Engineer: The site on YozK, a DNA repair protein homolog from Bacillus subtilis, asks a binder to satisfy strand backbones, cover hydrophobic side chains and accommodate charged loops all at once.

The target sequence is: MTDYSQFPRENILCVDMKSFYASVSAVAMGLNPLTCYLAVVGNTDRQGSVVLAASPALKKDFGIKTGSRLFEIPEDPRIYIVNPQMKLFIRVSTEITKLFYRFVPEKCVHTYSID

The starting minibinder is: MRILLKLDDGEISYLSVDDLISADDLKEQFKENINSPYYEPEDESKPGQLNIYVYIPVDDPEDKEEAIEIAAKMGKATIEFMQKLYEKYKKLNQ

Predicted complex (target, then binder):
Amino acid sequence: MTDYSQFPRENILCVDMKSFYASVSAVAMGLNPLTCYLAVVGNTDRQGSVVLAASPALKKDFGIKTGSRLFEIPEDPRIYIVNPQMKLFIRVSTEITKLFYRFVPEKCVHTYSID
Amino acid sequence: MRILLKLDDGEISYLSVDDLISADDLKEQFKENINSPYYEPEDESKPGQLNIYVYIPVDDPEDKEEAIEIAAKMGKATIEFMQKLYEKYKKLNQ
């Protein structure tokens, strides 16, 4: 267990969306992001392409995770394999960040990971 | 989604909402988890993730109830936004 008592005496909230690309992609396709099988890969036309994000269910049931290669994904008709929609990902990230401004000053919010 | 709240006295409450679609009772869940073992996050530098860090200002830094309430409201807003986005696109794809 890490001892966090050495950190500054402030109340800190960390919100982590580990499968963000996969969740947003699933939602945009009308799929349930928690139960669907979806992988976002850098280039679906290249079997050596890297998986950038895998839905939670895909990781749990098939062992596919960030860093897996496209050729490691089984040929299963339930699995969706998509290219990244970076403009959509940035838009959704920005909207979520702006939600937090309703509760705290902007200087208190630090968003990472899209770049 | 994983939500970690570090209070100014060093106490930590960790909530995993990967299995939750509902935002109900986040305030009570944070309170219940303060004394539980927590899961240290994996390497956050991996692509495909969104990480948001928030310093929660309260009038009294030792006011745990206010900090927990603000954290719960922010977590709820995030979950509700994703739910609304899901419902919007589900209708568009029908």

How do they meet?

Analyst: Binder strands 1 and 3 pair with target strands, while binder helix 2 lies against target helices. All structures and binding effects here are computed and would need confirming by experiment.

Engineer: Take G10H/I21H. Neither binder residue, Gly10 in strand 2 or Ile21 in a loop, consistently touches the target.

Analyst: Predicted binding stays about the same. His10 meets target Tyr4 and Ser5, hydrogen-bonding to the Tyr4 backbone, while His21 finds no lasting partner. Hydrogen bonds lost at binder Asn51 may offset the gain.

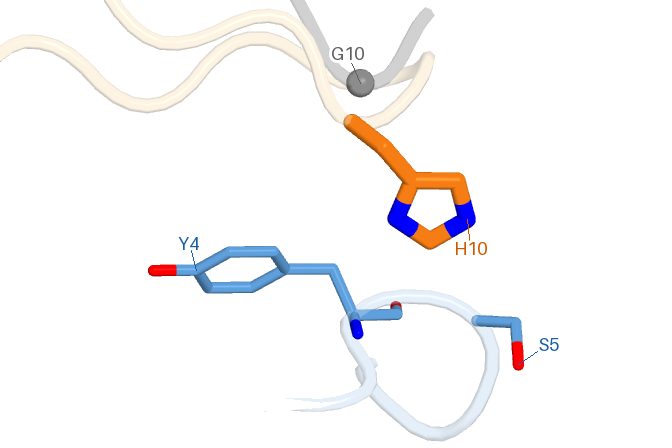
G10H beside target Tyr4 and Ser5, with the old side chain gray, the new one orange and target residues blue. Throughout, dashed lines are the polar contacts of just the one model drawn; the text counts only contacts that most of the models share.

Engineer: And K6F/Y55L? Binder Lys6, in strand 1, touches target Tyr4, Ile12 and the Pro8 backbone. Binder Tyr55, in strand 3, touches target Glu10, Ile12 and His110.

Analyst: This mutant is predicted to match the start. Phe6 meets target Phe7, and Leu55 retains target Ile12. Both keep their backbone pairing, which may explain the tolerance.

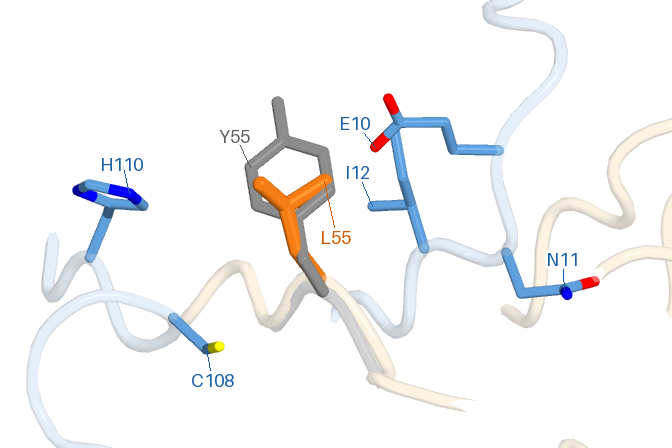
Y55L with target Glu10, Ile12, Cys108 and His110.

Engineer: What if Y55K alone replaces that tyrosine?

Analyst: Again, predicted affinity hardly moves. Lys55 forms a salt bridge with target Glu10, but binder Asp8 loses its bridge to target Arg9, possibly an even trade.

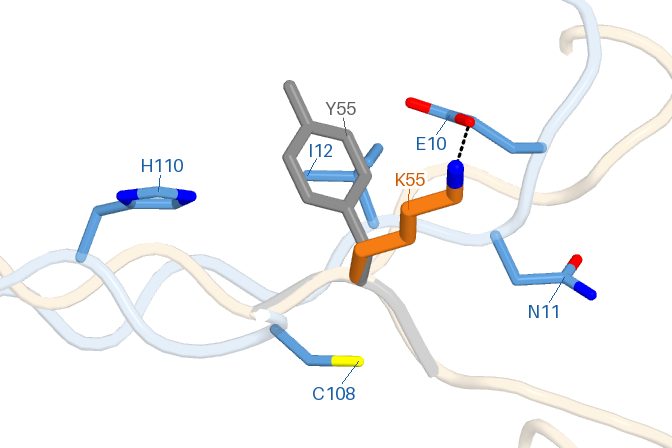
Y55K with target Glu10, Ile12, Cys108 and His110.

Engineer: How about L7H/E40T/N51L? Binder Leu7 grazes target Glu10 and Asn11, binder Glu40 has no regular partner, and strand 3's Asn51 hydrogen-bonds to target Asp16 and Ser113.

Analyst: No clear change is predicted, so the start stays. His7 hydrogen-bonds to target Asn11, Thr40 remains unengaged, and Leu51 rests against target Cys14, Asp16 and Tyr112. Packing may substitute for the lost hydrogen bonds.

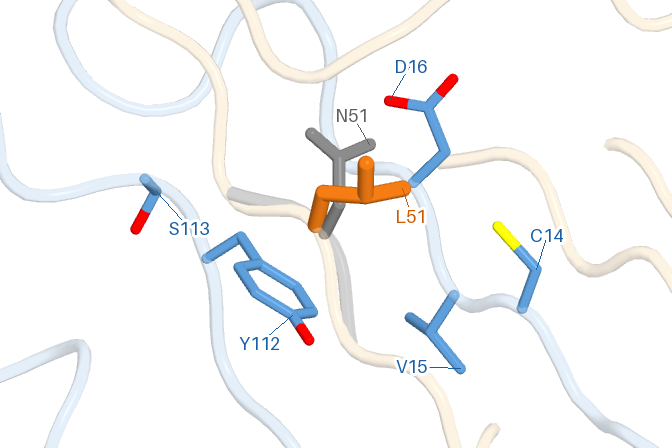
N51L with target Cys14, Asp16, Tyr112 and Ser113.

Engineer: D8A removes a binder loop carboxylate that bridges to target Arg9 and touches target Glu10. What happens?

Analyst: It is predicted to bind slightly more tightly and becomes the best design so far. Ala8 keeps its backbone bond to target Asn11, and binder Lys6 gains a hydrogen bond to the target's Glu10 backbone. Removing negative charge near that glutamate may help.

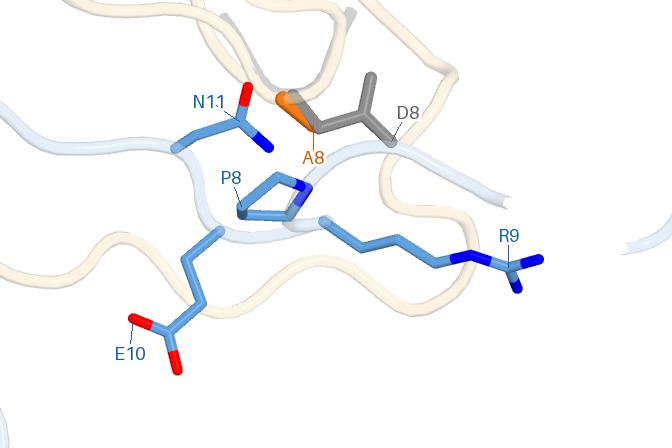
D8A with target Pro8, Arg9, Glu10 and Asn11.

Engineer: What does adding Q49N/E62D/M74I do? In the binder's loops, Gln49 touches target Lys18 and Glu62 has no stable partner. Helix 2's Met74 contacts target Leu13, Phe100, Phe103 and Val104.

Analyst: The mutant is predicted to bind more tightly, and all three edits carry forward. Asn49 hydrogen-bonds to the target's Ser19 backbone, Asp62 bridges to target Arg9, and Ile74 keeps the hydrophobic partners except Val104. The polar links plausibly help, but no edit can be credited individually.

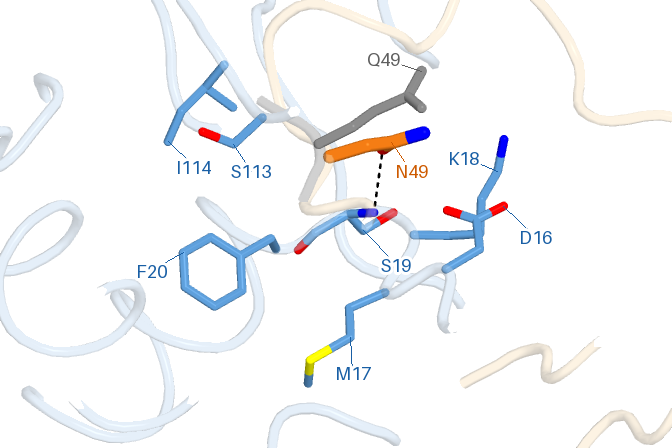
Q49N with target Lys18, Ser19 and Phe20.

Engineer: And V54L/N93Y? Strand 3's Val54 contacts target Phe100 and Val104, while helix 2's Asn93 meets target Ala28, Met29 and Gly30.

Analyst: Predicted binding is level with the best design so far. Leu54 trades target Val104 for Leu13 and Val109, and Tyr93 reproduces the asparagine's contacts, suggesting equivalent fits.

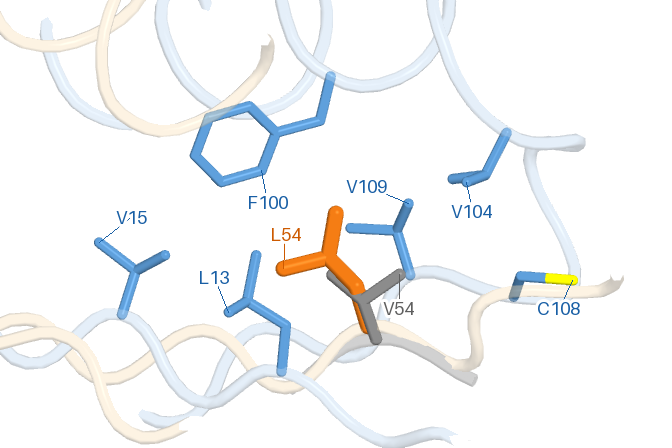
V54L with target Leu13, Phe100, Val104 and Val109.

Engineer: Consider I3L/Y55K. Strand 1's Ile3 touches target Leu13, and binder Tyr55 still meets target Glu10, Ile12 and His110.

Analyst: This pair is predicted to bind slightly more tightly and is kept. Leu3 shifts to target Val15, and Lys55 lies against target Cys108 without a salt bridge. Y55K alone was neutral in an earlier background, so Leu3 may contribute, though it is not isolated.

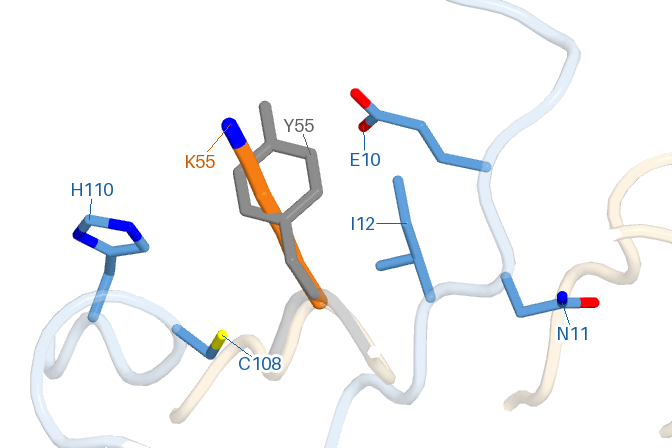
Y55K with target Glu10, Ile12, Cys108 and His110.

Engineer: What about A8D, restoring aspartate where binder Ala8 touches target Arg9 and Glu10?

Analyst: It is predicted to bind more weakly, so alanine stays. Asp8 rests against target Asn11 without regaining its salt bridge, and binder Lys6 loses its bond to target Glu10. That fits a carboxylate being costly here.

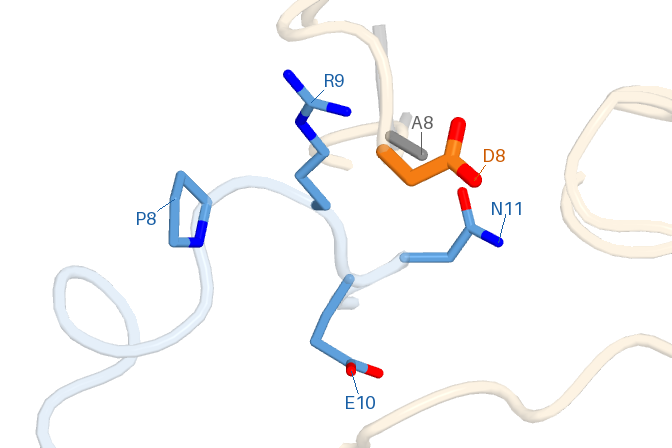
A8D with target Pro8, Arg9, Glu10 and Asn11.

Engineer: Binder loop residue Gly48 makes backbone hydrogen bonds with target Phe20 and Tyr21. How does G48M fare?

Analyst: Expected affinity is essentially unchanged. Met48 preserves those bonds and reaches target Tyr21, Leu52 and Ala53. The contacts don't explain why this brings no gain.

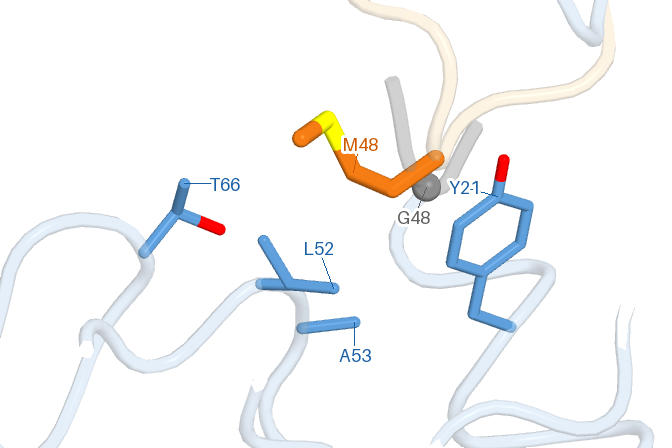
G48M with target Tyr21, Leu52, Ala53 and Thr66.

Engineer: And L3F/A8D, where binder Leu3 touches target Val15 and binder Ala8 adjoins target Arg9 and Glu10?

Analyst: Weaker binding is predicted. Phe3 retains target Val15, though binder Met1 loses it, and Asp8 again comes without the bond from binder Lys6 to target Glu10. Aspartate could account for the decline, leaving phenylalanine's effect uncertain.

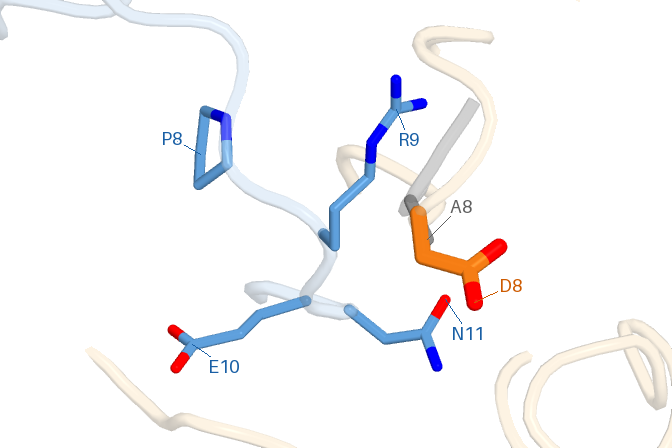
A8D beside target Arg9, Glu10 and Asn11.

Engineer: What of R2N/N49V? Strand 1's Arg2 bridges to target Asp16 but sits near the positive target Lys18. Binder Asn49 bonds to the target's Ser19 backbone.

Analyst: The prediction is roughly a tie. Asn2 keeps the backbone pairing, while Val49 only brushes the target. Relieving charge repulsion might balance the lost polar links.

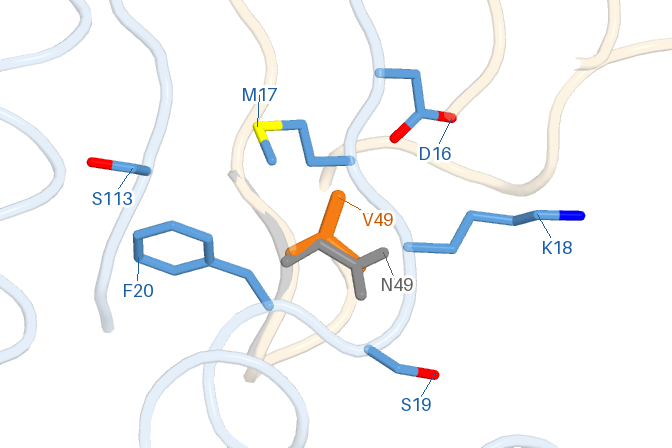
N49V with target Asp16, Lys18, Ser19 and Phe20.

Engineer: I70V shortens a helix 2 residue that grazes target Val104. Any effect?

Analyst: Little is predicted. Val70 grazes the same residue, so the missing methyl group probably contributes little.

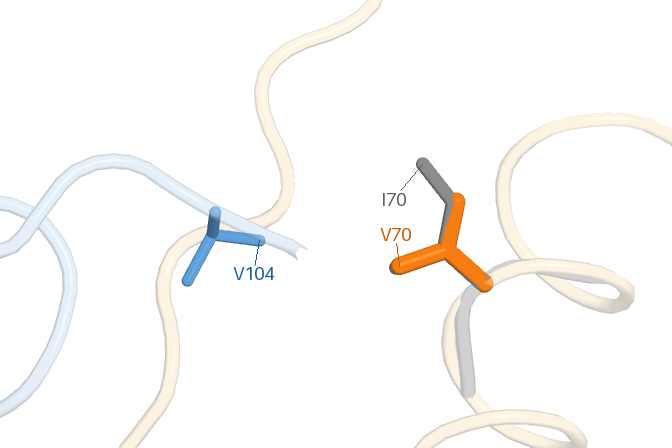
I70V with target Val104.

Engineer: How about M1Y/P57V? Strand 1's Met1 rests on target Val15 and Met17, and binder loop residue Pro57 on target Val104 and Cys108.

Analyst: This mutant is predicted to bind far more weakly. Tyr1 keeps only target Met17, and Val57 merely skims target Pro105 and Cys108. Lost hydrophobic packing or lost proline rigidity could be responsible, and the edits cannot be separated.

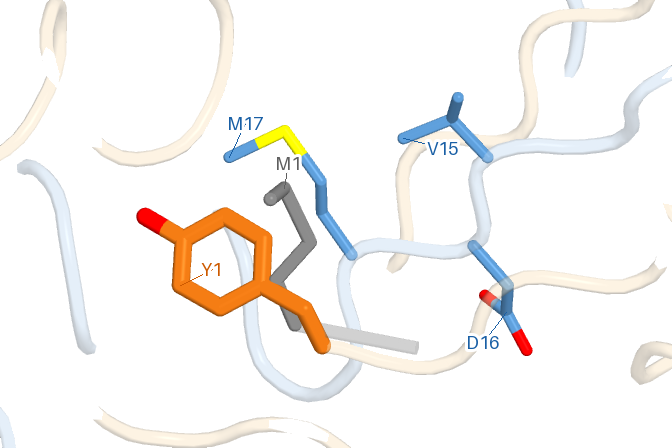
M1Y with target Val15, Asp16 and Met17.

Engineer: And G48S, at the binder glycine paired with target Phe20 and Tyr21?

Analyst: Modelled binding holds steady. Ser48 touches target Tyr21 and hydrogen-bonds to the target's Leu52 backbone. As with methionine, the preserved backbone pairing seems to matter most.

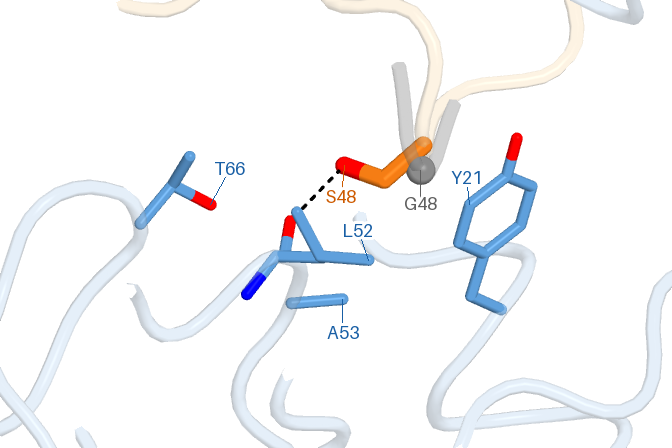
G48S with target Tyr21, Leu52, Ala53 and Thr66.

Engineer: Helix 2's Thr78 lightly touches target Met17, Ile96, Leu99 and Phe100. What does T78M do?

Analyst: It is predicted to bind more weakly. Met78 presses against target Met17, Ile96 and Phe100, but binder Met1 loses target Met17 and binder Asn49 loses its hydrogen bond. The larger side chain may crowd the interface.

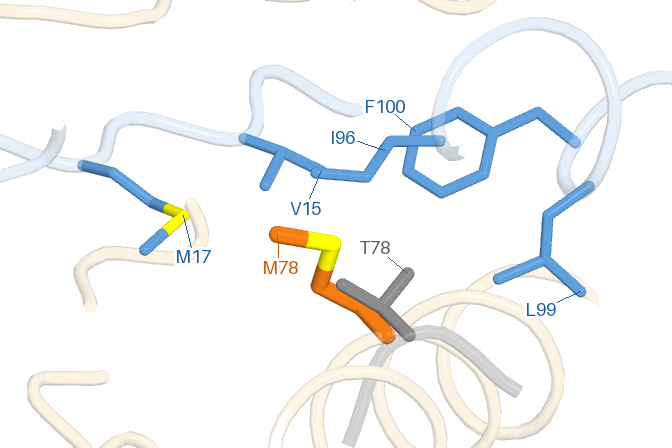
T78M with target Met17, Ile96, Leu99 and Phe100.

Engineer: And K73L/F81I/L85I? Along binder helix 2, Lys73 touches target Phe103, Phe81 covers target Val92, Glu95 and Ile96, and Leu85 meets target Val27 and Val92.

Analyst: The prediction is weaker binding. Leu73 disengages, Ile81 contacts target Ile96, Leu99 and Phe103, and Ile85 moves to target Glu95 and Leu99. Together the edits may seat the helix less favorably.

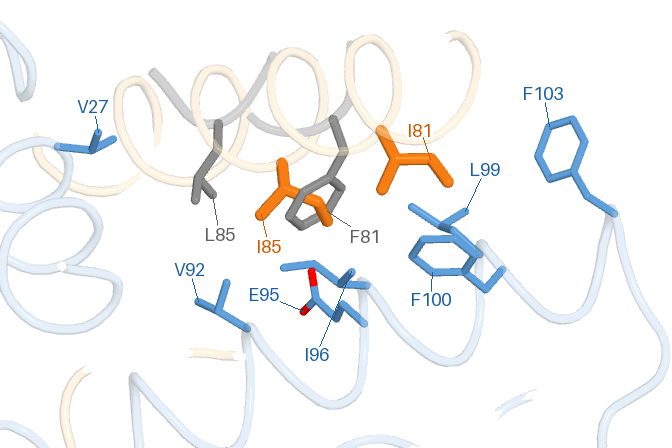
F81I and L85I with target Val27, Val92, Glu95, Ile96, Leu99 and Phe103.

Engineer: Which design is best overall?

Analyst: The one carrying I3L/D8A/Q49N/Y55K/E62D/M74I, which is predicted to bind far more tightly than the start, with a confidently modelled interface.

Its sequence is: MRLLLKLADGEISYLSVDDLISADDLKEQFKENINSPYYEPEDESKPGNLNIYVKIPVDDPDDKEEAIEIAAKIGKATIEFMQKLYEKYKKLNQ

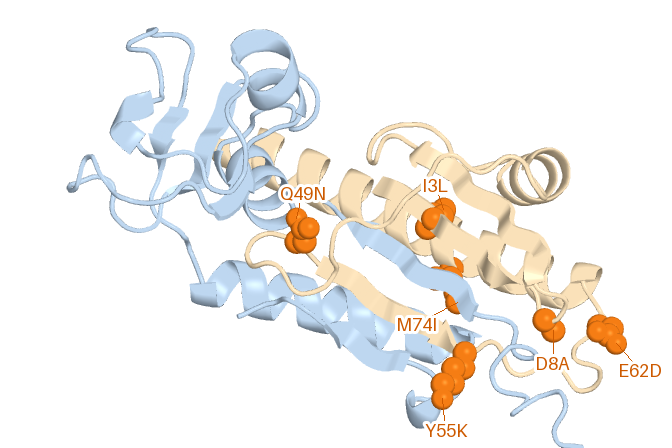
The final complex, with the target pale blue, the binder pale orange and side chains differing from the start as orange spheres.

Engineer: So what does this target want from a binder?

Analyst: The predictions favor backbone pairing through binder positions 2, 4, 6, 48 and 50 to 56, backed by fitted hydrophobic side chains. Binder Met1 and Leu3 cover target Val15, binder Ile52, Val54 and Ile74 surround target Phe100, and binder Pro57, Phe81 and Leu85 extend the packing. Near the target's loops, they favor small, neutral alanine at binder position 8, and polar Asn49 and Asp62 in combination with Ile74. Binder positions 48 and 55 tolerate varied side chains.

The predictions argue against aspartate at position 8, methionine at 78, and the combinations M1Y/P57V and K73L/F81I/L85I. Extra contacts alone do not reliably bring tighter predicted binding.